# Fitting a minibinder to the loops of a CBS domain

A protein surface that mixes charged side chains, exposed backbone and hydrophobic groups poses a chemical problem: a binder must cover the nonpolar parts while giving buried polar groups partners to replace the water they lose. Here the surface belongs to a CBS domain-containing protein from Bacteroidota, and the binder is a helical protein of 78 residues. All structures and binding outcomes below come from computation, not measurement.

Target sequence: MNFTPRKAEDESKTAKLIKYESVTKYMAKDLITFRPEQDIYEAIDLMLKHKISGAPVLDNNGKLIGLLSEKDCLRVMISSAYHNEPVGIRCVADYMTVNVATITPDKDVLDVANMFLSSNYRRFPVVENGKLLGQVSRRDILRAAKDLKASTW

Starting binder: NEMEEFIESLIARVNKPEDSPEGQEKVRYIVEAAMARNPQYSIEATIEMLEKYGPGMKNVEIAVEIAKEMAAEKKAKQ

Co-folded model of the target and the binder:
Amino acid sequence: MNFTPRKAEDESKTAKLIKYESVTKYMAKDLITFRPEQDIYEAIDLMLKHKISGAPVLDNNGKLIGLLSEKDCLRVMISSAYHNEPVGIRCVADYMTVNVATITPDKDVLDVANMFLSSNYRRFPVVENGKLLGQVSRRDILRAAKDLKASTW
Amino acid sequence: NEMEEFIESLIARVNKPEDSPEGQEKVRYIVEAAMARNPQYSIEATIEMLEKYGPGMKNVEIAVEIAKEMAAEKKAKQ
Repeated sequence: MNFTPRKAEDESKTAKLIKYESVTKYMAKDLITFRPEQDIYEAIDLMLKHKISGAPVLDNNGKLIGLLSEKDCLRVMISSAYHNEPVGIRCVADYMTVNVATITPDKDVLDVANMFLSSNYRRFPVVENGKLLGQVSRRDILRAAKDLKASTW
Repeated sequence: NEMEEFIESLIARVNKPEDSPEGQEKVRYIVEAAMARNPQYSIEATIEMLEKYGPGMKNVEIAVEIAKEMAAEKKAKQ
């Protein structure tokens, strides 16, 4: 949806003449996710099978509580190699990252592009009121930028 | 025995997170996951065993407080 320009008397108004689509149009929605009590080796197998580098971890209510990344999974391998075998069950919760950087669904494609450029994150969960709506990658944002009818592309 | 092995494992797991707000949040998820995965052990027995085998360890004390909250929530829902 294009915003009809007003007579531009200042640069900030002119900079908003192009309306970017909501991130929710381009985010992935049918995600592989994990539960905190899920077996860590099962989670690793699923990440490898589906070729994903990070997956949200959700509680029983669908609330985002963490992220399991490839880096986190490498720590499992190191722990297994040096500590011999765990007594008890090793879970996603033991290895996941908490305090996950997220975005809200009111962000547009440009907002999210800027957030990727200012960080080392490969993806952002899209969250509203603690609930996961989807996940957006740098590739999703690049695809969205390519689709725009804006004069800059 | 199996309960003692469970408790030794849980103590080791909760002591891995750092002493930080993020680490304390992780201790919560570890305790919750352990209880969800092991429904054969009551939360009350788990509290008793943690207090027996883990006194003086900060993260075990945090785990006990979390388990007490879980026990209180369970009673409120009955």

The binder initially meets the target mainly through helix 2, with R13 reaching in from helix 1. Every swap is in the binder, and each mutant is built on and compared with the current lead, the best design so far.

## The polar contacts

R13I + R37Q is strongly disfavored by the calculation. In the starting design, binder R13 forms a salt bridge with target D94 and a hydrogen bond to the backbone of I89. Binder R37, on helix 2, does likewise with target D39 and the backbone of E37. Neither replacement is charged, and the mutant cannot be placed reliably on the target. Lost charge pairing is a plausible cause, though the swaps cannot be judged separately.

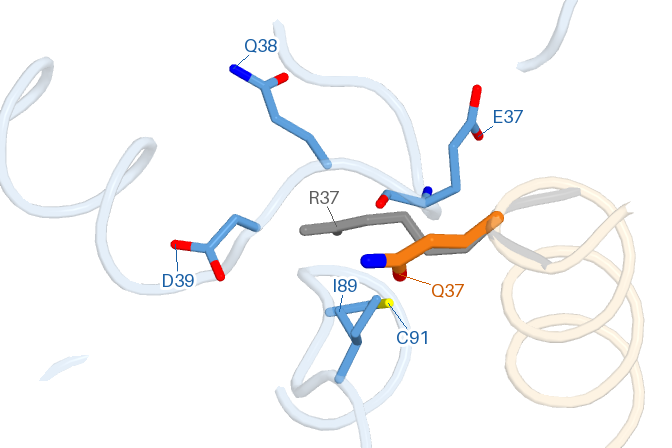
R37Q, laid onto the earlier design's pose near target E37, D39 and C91, with the old side chain gray, the new one orange and target residues blue. Dashes in these pictures mark polar contacts in a single prediction; only those that persist from model to model count as bonds in the text.

The calculation disfavors E5P + S9G + E22R. On helix 2, binder E22 hydrogen-bonds to target N99, whereas arginine only grazes V98 and N99. In helix 1, the proline makes no lasting contact and the glycine just brushes target I89. Both residues tend to destabilize helices, so the cost could lie in the fold as well as the interface.

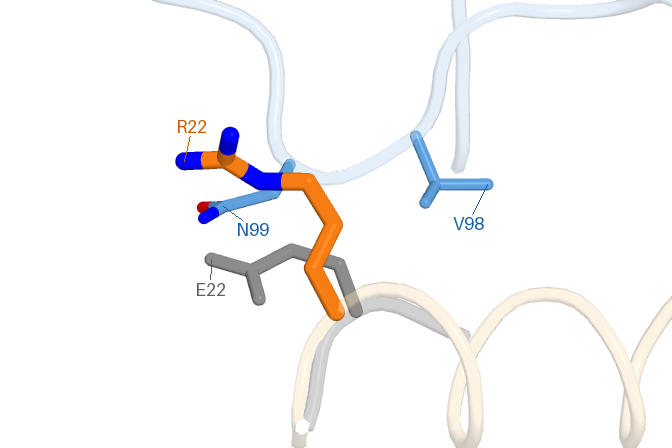
E22R beside target V98 and N99.

## The hydrophobic patch and its surroundings

Y29W is favored and becomes the current lead. Tyrosine at this helix 2 position rests against target I65, M96 and V98. Tryptophan keeps I65 and M96 and trades V98 for D59. Its larger ring probably covers the patch more fully, enough to offset the loss of binder R13's hydrogen bond to target I89 and binder K26's packing on target Y95.

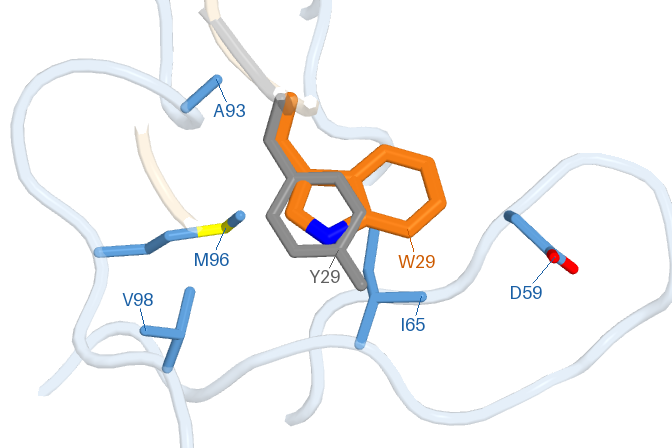
Y29W among target D59, I65, A93, M96 and V98.

For N1Q + K16E the calculation is neutral, and the lead is unchanged. Binder position 1 stays clear of the target. On helix 1, K16 has no persistent partner, while glutamate forms a salt bridge with target R90. However, it also lies near target E85, and binder R13 now sits close to R90, so repulsion may cancel the new attraction.

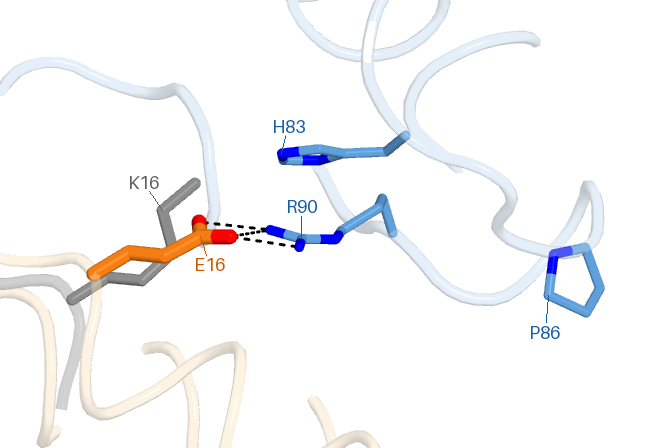
K16E near target H83, P86 and R90.

## Helix 2 at target E37, and the outer surface

N15S + A36V is strongly disfavored. Binder position 15, in helix 1, has no stable target contact with either side chain. Valine at position 36 lies against target E37 just as alanine does, and binder R37 even gains a hydrogen bond to the backbone of target G88. The contacts do not explain the drop.

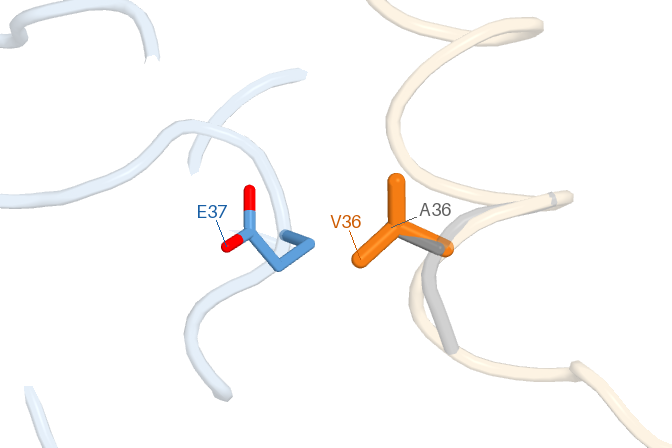
A36V next to target E37.

A36G, too, is heavily disfavored. Removing the methyl group ends the packing on target E37, and nearby binder A33 loses touch with target C91. Glycine also makes a helix more flexible, so this position probably needs a side chain both for contact and to keep helix 2 in shape.

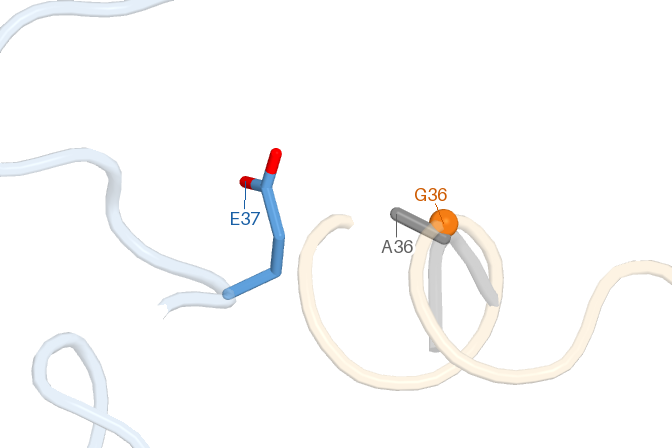
A36G next to target E37.

K52E + A67L is disfavored by the calculation. These binder positions, in helices 3 and 4, do not engage the target before or after the swaps. Altered net charge or internal packing might be responsible, but the interface offers no explanation.

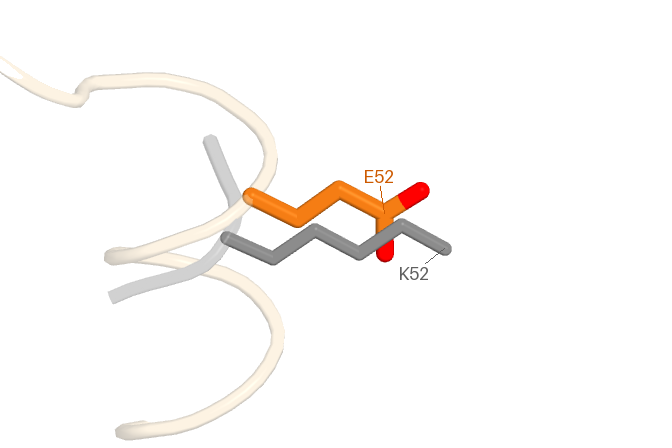
K52E, with no target residue close enough to draw.

The calculation favors K16E + E32K + A36V, which becomes the current lead. Binder E16 again pairs with target R90 while lying near E85, V36 rests on target E37, and position 32 in helix 2 makes no steady contact as either residue. The gain comes despite like charges approaching: binder R13 near target R90, and binder K26 near target R75. E32K is the only swap not seen before, but without a test of it alone, credit belongs to the combination.

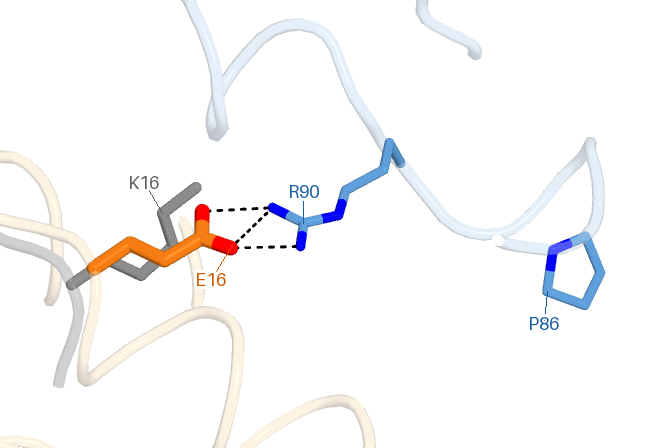
K16E near target P86 and R90.

E48K makes no appreciable difference and is not kept. This helix 3 position lies away from the target with either charge, so adding positive charge to the binder is evidently not enough in itself.

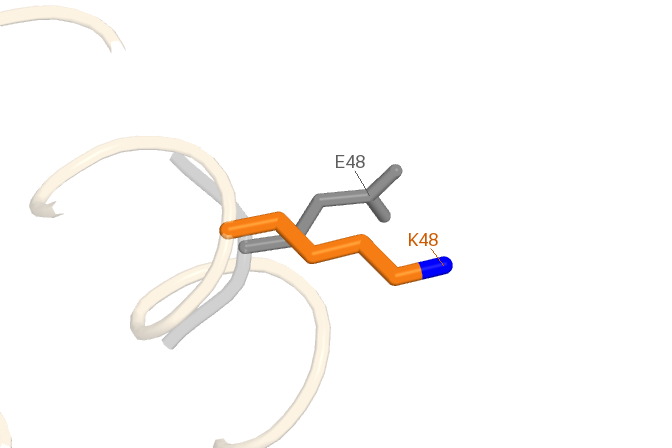
E48K, with no target residue within drawing range.

## Along the face of helix 2

I30R is disfavored. Binder I30 packs against target A93 and D94. Arginine preserves that packing and adds a hydrogen bond to the backbone of D94, but binder K26 loses its own bond to that backbone, and the new charge sits near target R90. An exchanged hydrogen bond probably does little to pay for that repulsion.

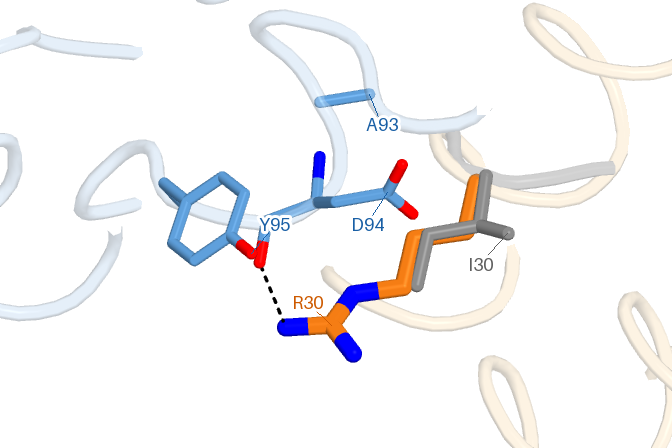
I30R against target A93, D94 and Y95.

V36S is neither favored nor disfavored, so valine stays. Serine still packs on target E37. Together with the glycine result, this suggests that binder position 36 needs a small side chain, which need not be hydrophobic.

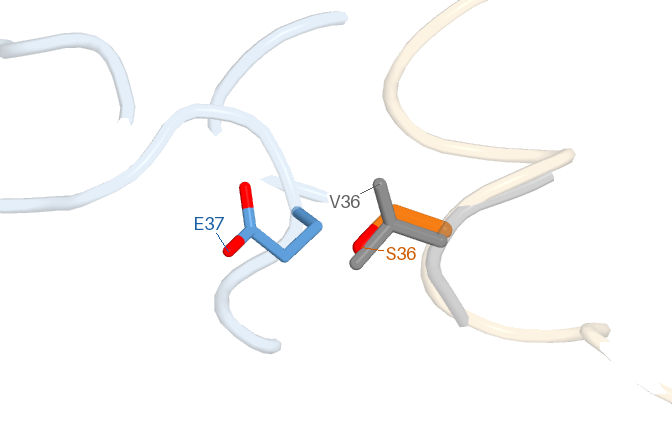
V36S next to target E37.

The calculation strongly disfavors E16K + W29L + V36A. In the lead, binder W29 spans target P36, D59, I65 and M96, of which leucine reaches only M96. Binder K16 forms a salt bridge with target E85 in place of the one to R90, and A36 still touches target E37. Since lysine and alanine both served in an earlier lead, the lost ring is the likeliest cause, although it is not isolated here.

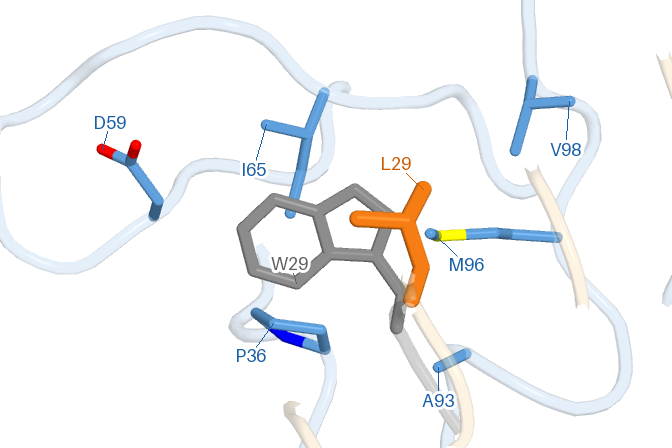
W29L among target P36, D59, I65 and M96.

E25Q + R37P is also strongly disfavored. In the lead, binder E25 lies on target V98, while binder R37 pairs with target D39, packs on C91 and hydrogen-bonds to the backbone of E37, G88 and R90. Proline can supply neither the charge nor those hydrogen bonds, and it may distort the helix. No trustworthy placement emerges for the mutant. Both mutants lacking R37 behave this way, which points to that arginine, though each carries another swap.

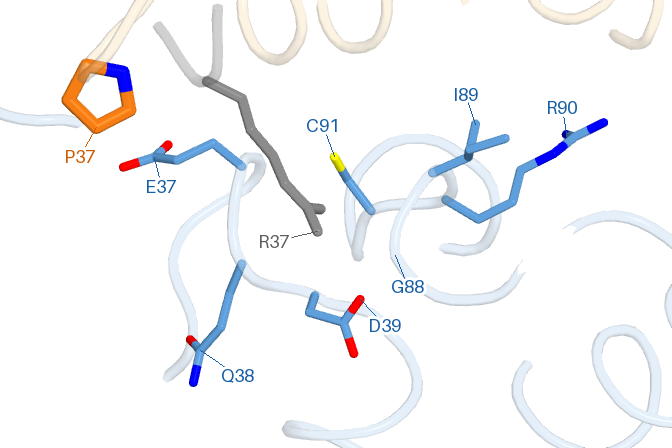
R37P, laid onto the earlier design's pose near target E37, D39, G88, R90 and C91.

E16K + E25L + W29L is disfavored by a wide margin. Binder L25 packs on target V98 as glutamate does, and L29 again retains only target M96. Binder K16 pairs with target E85 but faces the positive charge of R90. The loss recurs with V36 intact, which casts further suspicion on the shared swaps, E16K and W29L.

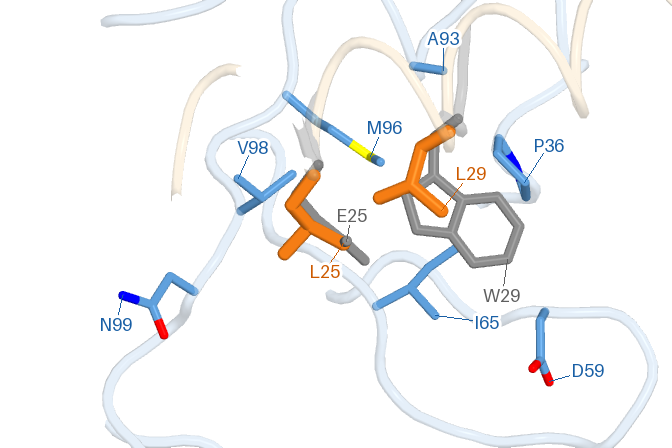
W29L and E25L near target I65, M96, V98 and N99.

## The rim and helix 1

The calculation is indifferent to E22M, and it is not carried forward. In this lead, binder E22 packs on target V98, whereas methionine only skims V98 and N99. That so little changes suggests this rim contact contributes modestly.

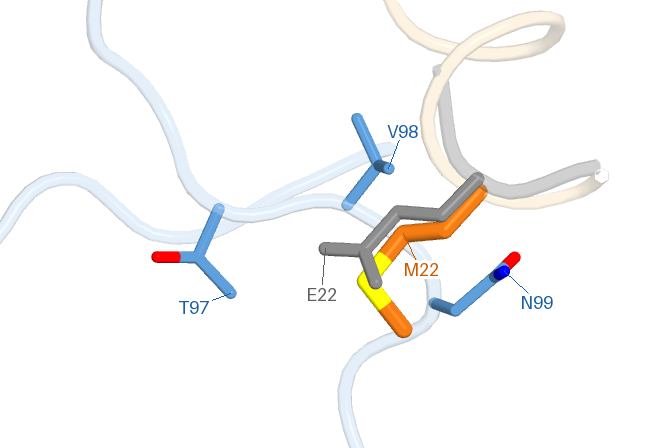
E22M beside target T97, V98 and N99.

E8K + N15S is favored and becomes the lead. Neither helix 1 position holds a contact with the target before or after, and binder A33 loses its packing on target P36, so the contacts leave the gain unexplained. N15S also appears in a strongly disfavored mutant, a reminder that a swap's effect may depend on its company.

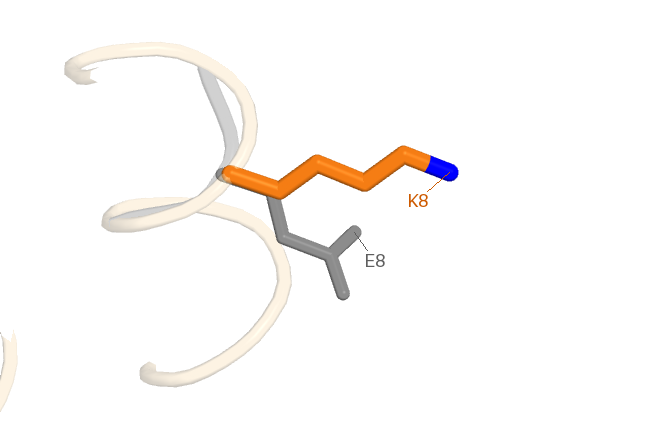
E8K, with no target residue near enough to show.

## What the target asks of a binder

This last lead is the best overall, carrying E8K + N15S + K16E + Y29W + E32K + A36V. It is strongly favored over the start, and its interface is predicted with confidence.

Final binder: NEMEEFIKSLIARVSEPEDSPEGQEKVRWIVKAAMVRNPQYSIEATIEMLEKYGPGMKNVEIAVEIAKEMAAEKKAKQ

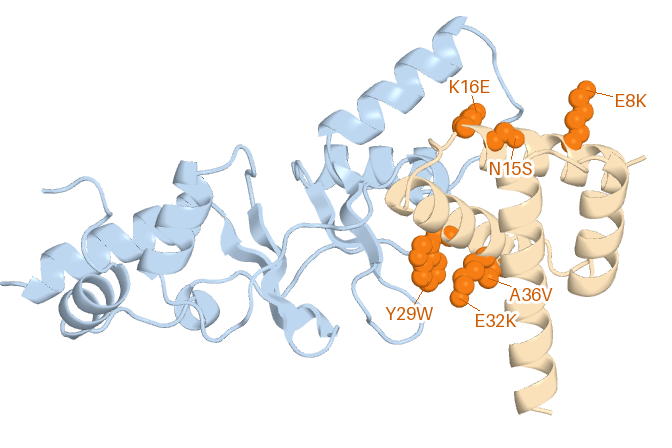
The final complex, with the target pale blue, the binder pale orange and side chains that differ from the start as orange spheres.

The predictions favor a large aromatic at binder position 29, where tryptophan covers target P36, D59, I65 and M96. This is the only gain traced to a single swap. They also favor keeping binder R37, for target D39 and the neighboring loop backbone, and binder R13, for target D94, although neither arginine is tested alone. Binder position 30 suits a nonpolar side chain against target A93 and D94, and position 36 a small one, such as valine or serine, against target E37.

Glutamate at binder position 16 complements target R90 but shows a benefit only in combination. Binder K26 and A33 maintain contacts with target D94 and C91 respectively, but are never varied, while position 22 tolerates methionine.

On these calculations, the things to avoid are glycine at binder position 36, arginine at 30 and, on evidence from combined swaps, leucine at 29, loss of the interface arginines, and proline or glycine within the helices.